The target is the sulfurtransferase complex subunit TusB from Halomonadaceae.

Target sequence: MLHILNKPPHSDAAVQMLNALSNGDSVVLIEDGVQAALYPEWQGWATSAASIFMLAEDAISRGIHSIAITHGLPLIEMDGFVALTEQHEQIISWY

Starting nanobody, numbered sequentially along the chain rather than by an antibody scheme: DVQLQASGGGSVQAGGSLRLSCVASQNNINIFLRGWYRQVPGSQRERVALILDSYIKYAGSVEGRFTISRDNAKNSIYLQMNNLKPEDSAVYYCRALARFSYWGQGTQVTVSS

Co-folded model of the target and the binder:
């Protein structure tokens, strides 16, 4: 399943998403969800259940792209994000 | 829940034009991505054009001939298809990505030589 999160890591949406993760899931952080790069203690970073990516375009527009690179956080470009939305039959957005 | 209604398909000779329309019902309001996909029987559905905020992407085979546009007031997207070729014949589906991924029922486009 693909999860899309557009809210910050401390939000109810982020907490609910983490509780719904299953093995083999993917997560894409978009919009305000890229703020997770500012919180290395976020429980999402510790999960082994899912691959978590940040949309590079949103990281750039919110001024956190260099922080994400410095911390080695996974970035995905727009074409990669669209491909994920095409590869997963089941998608849920958390907002 | 989002319901998508696609229209504007039909038959046209090569070199002709068609305009597809897709209207979304607004039961849940955060639509991130809208686009057009097409499928020939026996093949996988392929991306034709998509729009996400200001980001627009076309399949290489249609770039320069097709134009996607959005009218937020009418909750609609459009696909202007110019200089149509027989290879463009397919069922065209509109897609919206909101709480879930939603698909329209499709509209047939047939291009004769």
């Amino acid at each position: 399943m693909l999860h899309i999160l557009n809210k910050p890591p401390h939000s109810d949406a982020a907490v609910q998403m983490l509780n719904a993760l299953s093995n083999g899931d993917s997560v894409v952080l978009i919009e305000d969800g890229v703020q997770a790069a500012l919180y290395p203690e976020w429980q999402g970073w510790a999960t082994s259940a899912a691959s978590i990516f940040m949309l590079a375009e949103d990281a750039i527009s919110r001024g956190i792209h260099s922080i994400a690179i410095t911390h080695g956080l996974p970035l995905i470009e727009m074409d990669g994000f669209v491909a994920l939305t095409e590869q997963h039959e089941q998608i849920i957005s958390w907002y | 829940d989002v319901q998508l209604q696609a229209s504007g398909g039909g038959s046209v000779q090569a070199g002709g034009s068609l305009r597809l329309s897709c209207v979304a019902s607004q039961n849940n309001i955060n639509i991130f991505l809208r686009g057009w996909y097409r499928q020939v029987p026996g093949s996988q559905r392929e991306r034709v054009a998509l729009i996400l905020d200001s980001y627009i992407k076309y399949a290489g085979s249609v770039e320069g001939r097709f134009t996607i546009s959005r009218d937020n007031a009418k909750n609609s997207i459009y696909l202007q298809m110019n200089n149509l070729k027989p290879e463009d014949s397919a069922v065209y589906y509109c897609r919206a990505l909101a709480r879930f991924s939603y698909w329209g029922q499709g509209t047939q486009v047939t291009v004769s030589s």

The structures and effects described here come from prediction, not measurement, and real binding may differ.

## Round 1: N28I/R99K

Would ordering N28I/R99K give me a better binder than the starting design? No, the prediction is an equivalent binder.

Position 28 in CDR1 makes no steady contact as either residue. In CDR3, K99 keeps arginine's backbone hydrogen bond with the target's S93 and its packing on Y95, while adding contact with I92. One long, positive side chain seems able to stand in for another. The starting design remains the baseline.

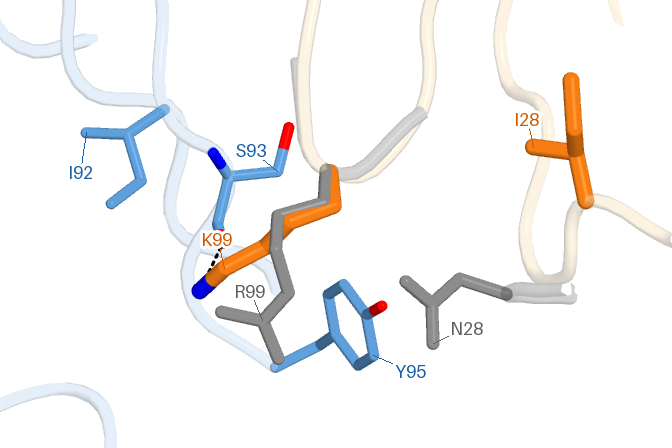
N28I/R99K near the target's I92, S93 and Y95, with old side chains in gray, new ones in orange and target residues in blue. Dashes in these pictures mark polar contacts in a single prediction; a bond that most other predictions lack is treated as absent in the text.

## Round 2: N28R/F32M

Would N28R/F32M bind more weakly than the baseline, or more strongly? Probably neither; the two are predicted to be roughly equal.

R28 also finds no steady partner. Nearby in CDR1, F32 rests on the target's I30 and S93, whereas M32 rests on I4. This looks like an even trade of hydrophobic packing, and neither mutation is kept.

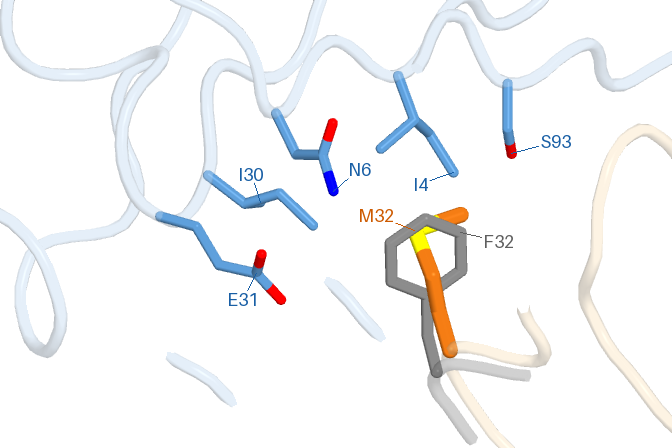
F32M beside the target's I4, I30 and S93.

## Round 3: L50K/Y55F

Does binding drop with L50K/Y55F? Yes, predicted binding drops sharply.

Both CDR2 residues normally face a target helix: L50 packs on V82, while Y55 lies against M78 and hydrogen-bonds to D79. The variant has no reliable pose to inspect. Either a charge at a greasy contact or the missing hydroxyl could be responsible, and the baseline stays.

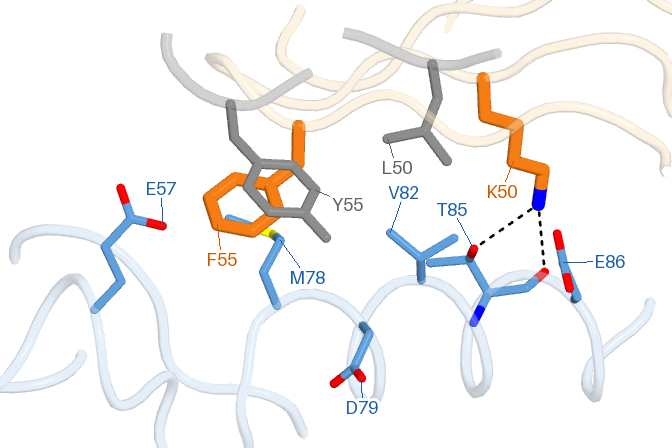
L50K/Y55F with the target's M78, D79, V82 and E86.

## Round 4: R95S/S101L

Does R95S/S101L affect how the nanobody binds? It seems to: modelled binding weakens greatly.

In the baseline's CDR3, R95 packs on the target's T85 and hydrogen-bonds to both its side chain and backbone, while S101 only grazes I91. Serine is probably too short to replace that arginine, but the variant cannot be placed with confidence and the leucine may share the blame. Both are discarded.

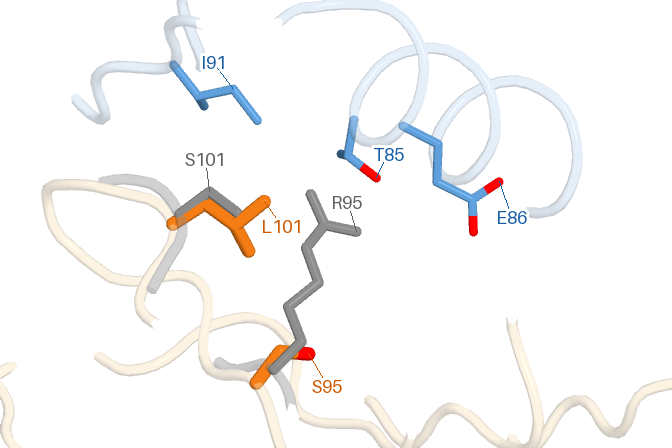
R95S/S101L near the target's T85, E86 and I91.

## Round 5: D53R

Would D53R give me a better binder than I have now? Yes, it is predicted to be better.

D53 in CDR2 has no steady target contact. Arginine in its place forms salt bridges with the target's E31, E57 and D58, and the binder's Y55 gains packing on V82. The likely explanation is electrostatic: a negative charge near an acidic cluster becomes a positive one long enough to reach it. D53R joins the baseline.

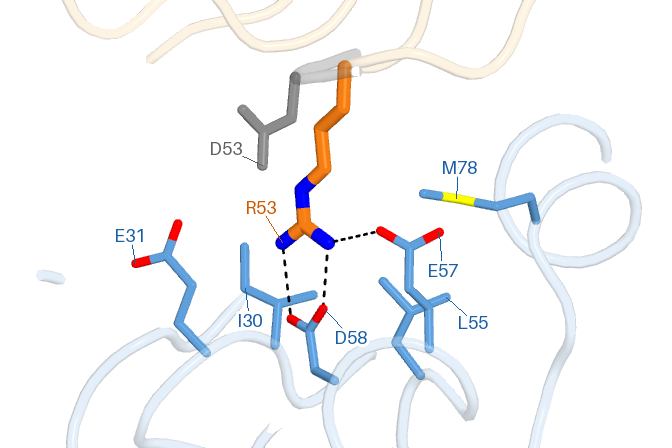
D53R with the target's E31, E57 and D58.

## Round 6: F32L/F100Y

Would F32L/F100Y bind more weakly or more strongly? More strongly, according to the prediction.

In the current baseline F32 touches the target's I4; L32 settles against F81 instead. In CDR3, Y100 packs on the target's I92 just as phenylalanine does, with no evident partner for its hydroxyl. Leucine may fit the hydrophobic surface better, but the gain belongs to the pair, and both are carried forward.

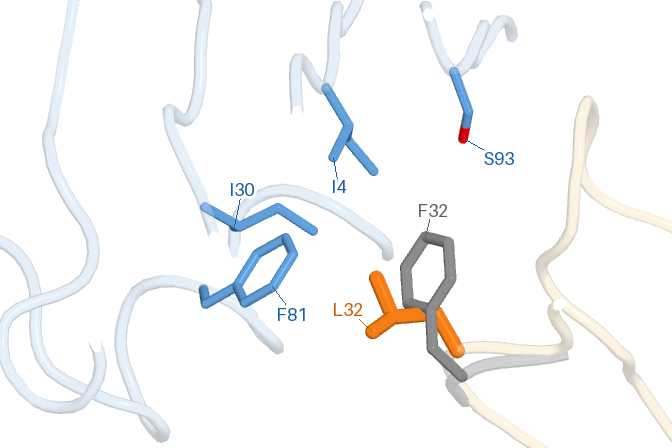
F32L among the target's I4, I30, F81 and S93.

## Round 7: Y55F

Does binding drop with Y55F alone? No, it is expected to hold steady.

Phenylalanine gives up the hydrogen bond to the target's D79 but packs against that residue, and still covers M78 and V82. The ring apparently matters more than the hydroxyl, which casts suspicion on L50K in round 3. With nothing gained, the baseline keeps Y55.

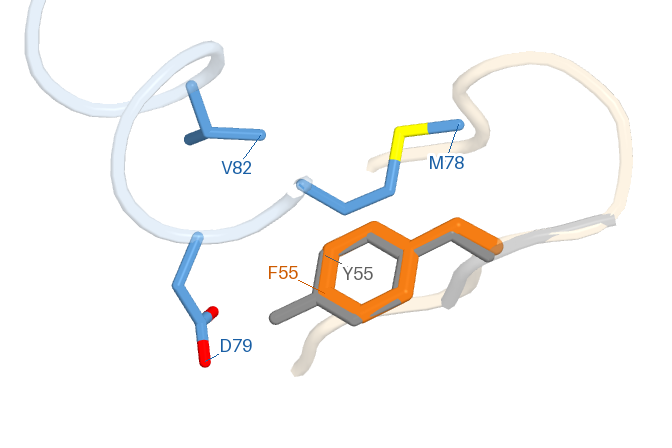
Y55F against the target's M78, D79 and V82.

## Round 8: L52I/R99W

Does L52I/R99W affect binding? It seems to: predicted binding becomes far weaker.

L52 in CDR2 spans the target's M78 and F81, but I52 reaches only M78. W99 keeps the backbone bond with S93 and the packing on Y95, while the binder's R95 loses part of its hold on T85. Isoleucine's earlier branch point or tryptophan's bulk and lack of charge could each contribute. Neither is kept.

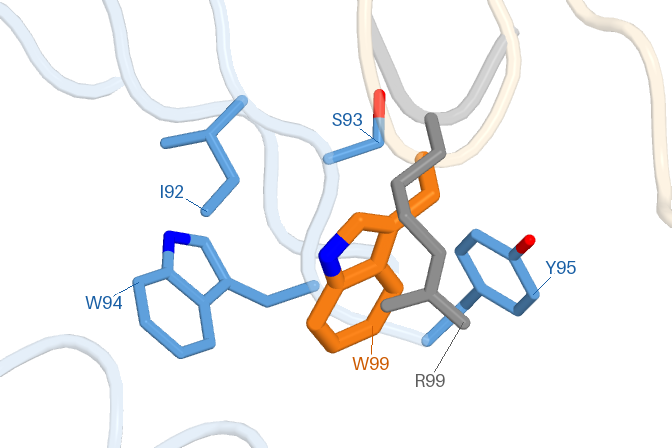
R99W beside the target's I92, S93, W94 and Y95.

## Round 9: R53H

Would ordering R53H get me a better binder? No, the prediction is a worse one.

Histidine hydrogen-bonds to the target's E31, but the salt bridges to E31, E57 and D58 are gone, as is some packing by the binder's R47 and Y55. Shorter and mostly uncharged at neutral pH, histidine seems a poor match for the acidic cluster. R53 stays.

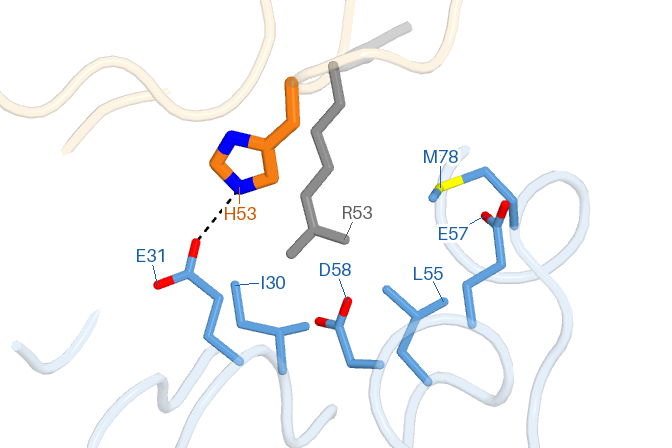
R53H facing the target's E31, E57 and D58.

## Round 10: L52I/R53S

Would L52I/R53S bind more weakly than the baseline, or more strongly? Much more weakly, the model suggests.

I52 again misses the target's F81, and S53 merely brushes E31 where arginine forms salt bridges. The binder's L32 also leaves F81, and Y55 loses its contacts with D79 and V82. Both charge pairing and hydrophobic packing seem to suffer, so the baseline stands.

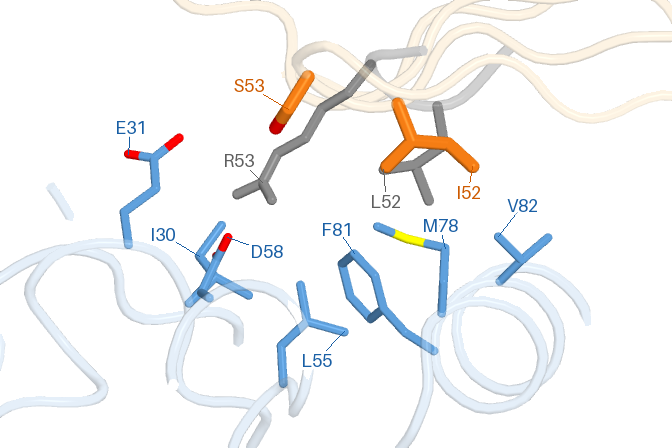
L52I/R53S near the target's E31, D58, M78 and F81.

## Round 11: L33F/L97V

Does binding drop with L33F/L97V? Yes, it is predicted to drop.

In CDR1, F33 packs on the target's T85, which leucine hardly reaches, and in CDR3 the smaller V97 retains contact with I91. Elsewhere, though, the binder loses L32's packing on F81, R47's on E86 and R53's salt bridge to E31. The changed sizes may shift how the loops sit. Neither mutation is adopted.

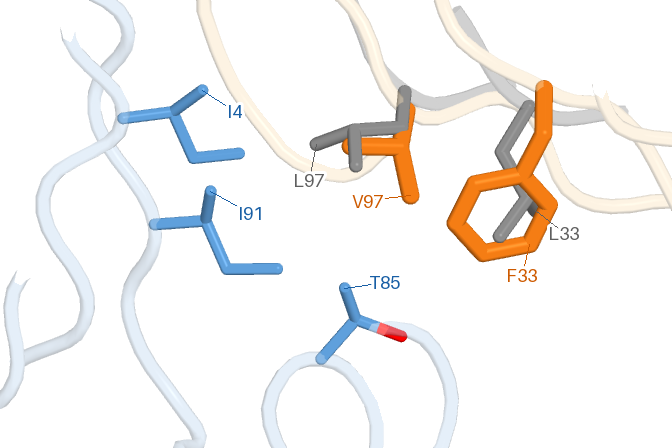
L33F/L97V with the target's I4, T85 and I91.

## Round 12: R53N/Y55I

Does R53N/Y55I affect binding? It appears to: computed binding falls a long way.

Neutral N53 only skims the target's E31 and D58, forming no salt bridges. The binder's I55 touches the target's E57 and M78 but lets go of D79 and V82. New packing elsewhere evidently cannot make up for losing the charge and the ring together, and the baseline is unchanged.

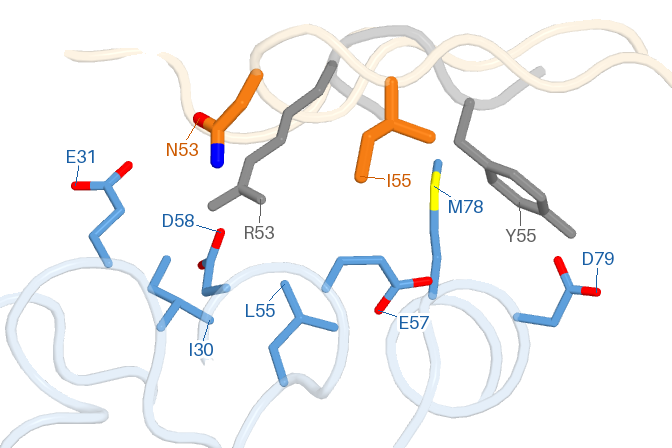
R53N/Y55I near the target's E31, E57, D58, M78 and D79.

## Round 13: Y55E/Y100F

Would Y55E/Y100F be a better binder to order? No, it is expected to be worse.

F100 packs on the target's I92 as tyrosine does, but E55 makes no steady contact at all. Its binder neighbors suffer too: L50 leaves V82, L52 leaves F81, and K57 loses its salt bridge to D79. Repulsion between the glutamate and D79 is plausible, though undoing F100Y may also cost something. Both tyrosines stay.

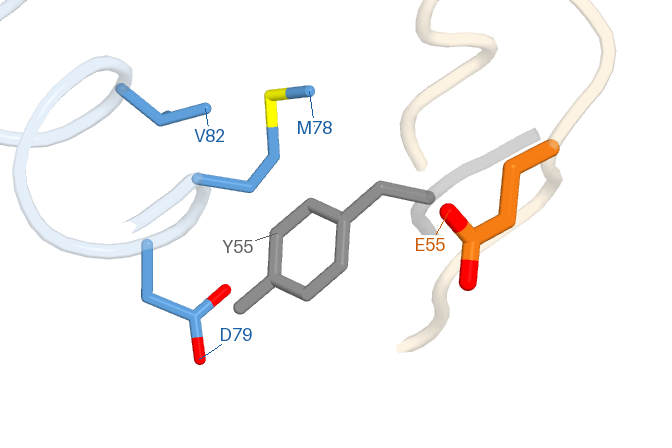
Y55E beside the target's M78, D79 and V82.

## Round 14: L33F/R99Y

Would L33F/R99Y bind more weakly or more strongly? Far more weakly, by prediction.

In the baseline, L33 is barely within reach of the target's T85, and R99 lies along S93 and Y95. With rings at both positions, no trustworthy pose emerges, so contacts cannot explain the loss. L33F and an aromatic residue at 99 have each appeared in an earlier losing pair, leaving both under suspicion. Neither is kept.

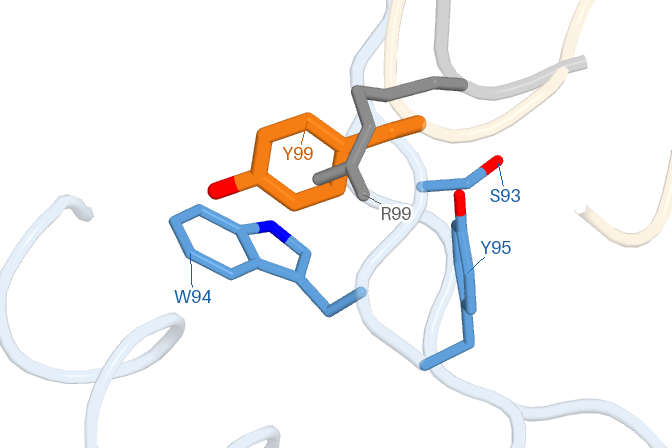
R99Y near the target's S93, W94 and Y95.

## Round 15: R99I

Does binding drop with R99I? Yes, modelled binding drops.

Isoleucine preserves the backbone hydrogen bond with the target's S93 but no longer packs on Y95. Reach alone may not be the whole story, since W99 touches Y95 and still belongs to a poor variant. A long, flexible, positive side chain best fits the results here, perhaps because Y95 is the target's acidic C-terminus in this sequence. R99 stays.

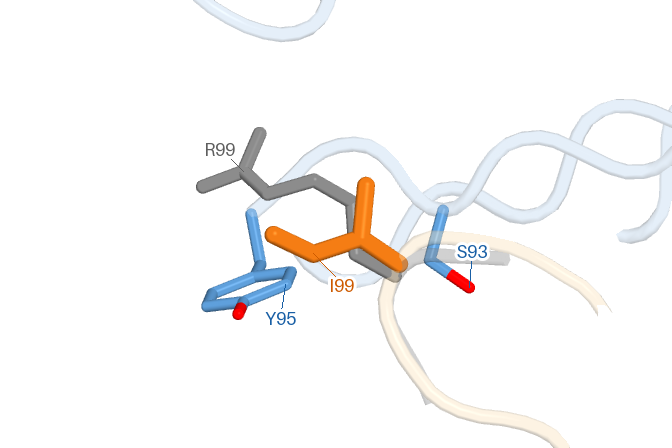
R99I next to the target's S93 and Y95.

## Round 16: L97I/S101N

Does L97I/S101N affect binding? It seems to: predicted binding improves.

I97 keeps leucine's contact with the target's I91 and adds packing on T85. Where S101 only grazes I91, N101 packs against it and hydrogen-bonds to the backbone of E89. A reshaped hydrophobic side chain and a longer polar one both look useful, though their contributions cannot be separated. Both enter the baseline.

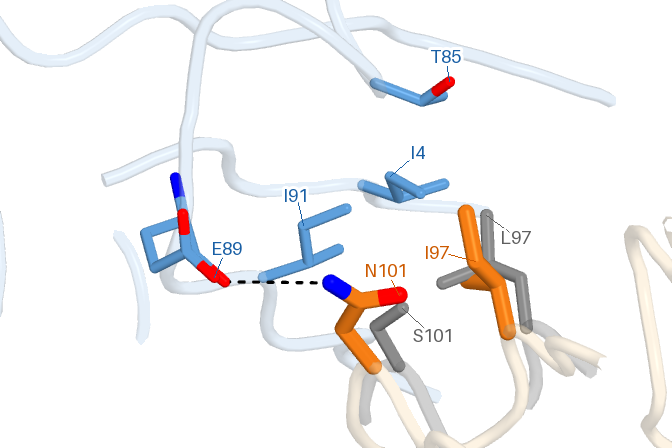
L97I/S101N with the target's T85, E89 and I91.

## Round 17: I97N/A98Q

Would ordering I97N/A98Q give me a better binder? No, it is predicted to be much worse.

N97 trades packing on the target's T85 and I91 for a hydrogen bond to S93, while Q98 keeps alanine's backbone bond to S93. The binder also loses hydrogen bonds from R95 to T85 and from N101 to E89. A polar group on this largely hydrophobic patch is the likelier problem, although Q98 is not tested alone. Both are dropped.

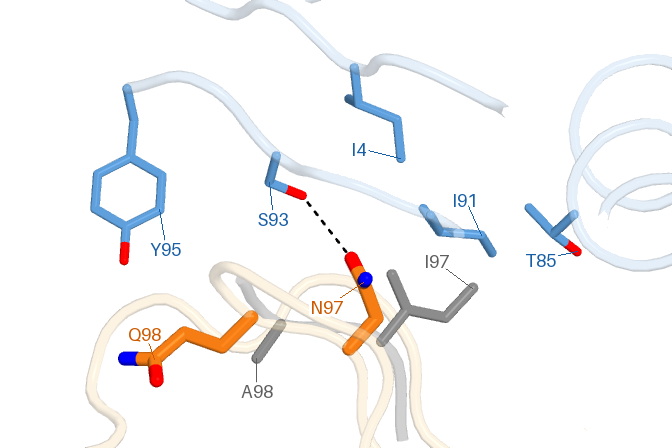
I97N/A98Q near the target's T85, I91 and S93.

## Round 18: L50K

Would L50K alone bind more weakly or more strongly? Far more weakly, in the prediction.

Lysine still touches the target's V82, and even adds a hydrogen bond to T85 and a salt bridge to E86. But the binder's R95 loses part of its grip on T85, and L32 comes off F81. The lysine may be intruding on a site already served by the positively charged R47 and R95, so a new salt bridge need not be a net gain. L50 stays.

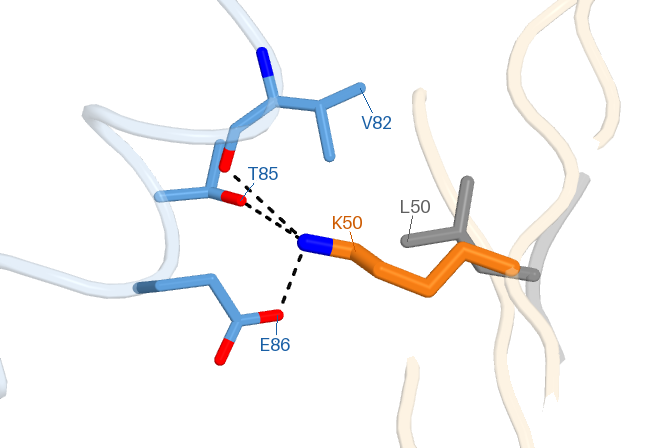
L50K beside the target's V82, T85 and E86.

## Round 19: L32V/A98V

Does binding drop with L32V/A98V? No, predicted binding holds about steady.

V32 packs on the target's I4 and F81, as leucine does in this baseline. V98 loses the backbone hydrogen bond to S93 and sits only loosely near S93 and Y95, while the binder's N30 gains packing on Y95. These changes may offset each other, and the baseline is retained.

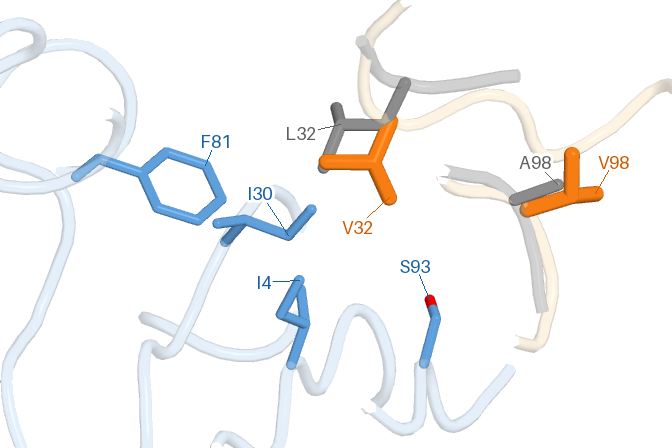
L32V/A98V with the target's I4, F81 and S93.

## What TusB wants from a binder

The best design carries F32L/D53R/L97I/F100Y/S101N. It has a confidently modelled interface and is predicted to bind far better than the starting nanobody.

Final sequence: DVQLQASGGGSVQAGGSLRLSCVASQNNINILLRGWYRQVPGSQRERVALILRSYIKYAGSVEGRFTISRDNAKNSIYLQMNNLKPEDSAVYYCRAIARYNYWGQGTQVTVSS

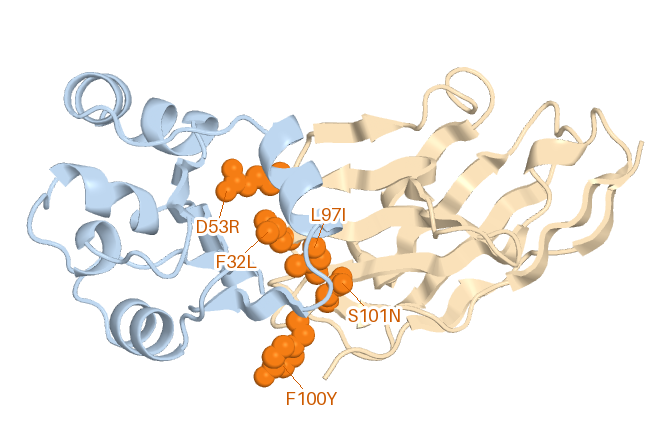
The final complex, with the target in pale blue, the binder in pale orange and side chains that differ from the start as orange spheres.

The predictions favor arginine at binder position 53, where it reaches the target's acidic E31, E57 and D58. This is the only improvement traced to a single mutation, and every variant with a shorter, neutral or acidic residue there fares worse.

Along the target's helix from M78 to E86, they favor hydrophobic packing flanked by polar contacts. That means leucines at binder positions 50 and 52, an aromatic ring at 55, and a hydrophobic residue at 32, where a modest aliphatic one reaches I4 and F81. Around these, the binder's K57 pairs with D79, R95 holds T85, and the framework residues Y37 and R47 engage E86, although none of these is tested alone.

At the target's strand from I91 to S93, they favor a CDR3 that keeps its backbone hydrogen bonds to S93. The preferred side chains are isoleucine at 97, arginine or lysine at 99, a ring at 100, and asparagine at 101 to reach the backbone of E89.

The clearest things to avoid are lysine at binder position 50, histidine at 53 and isoleucine at 99, each predicted to weaken binding by itself. On the less direct evidence of paired mutations, the predictions also disfavor phenylalanine at 33, isoleucine at 52, an acid at 55, a short side chain at 95, a polar one at 97 and an aromatic one at 99.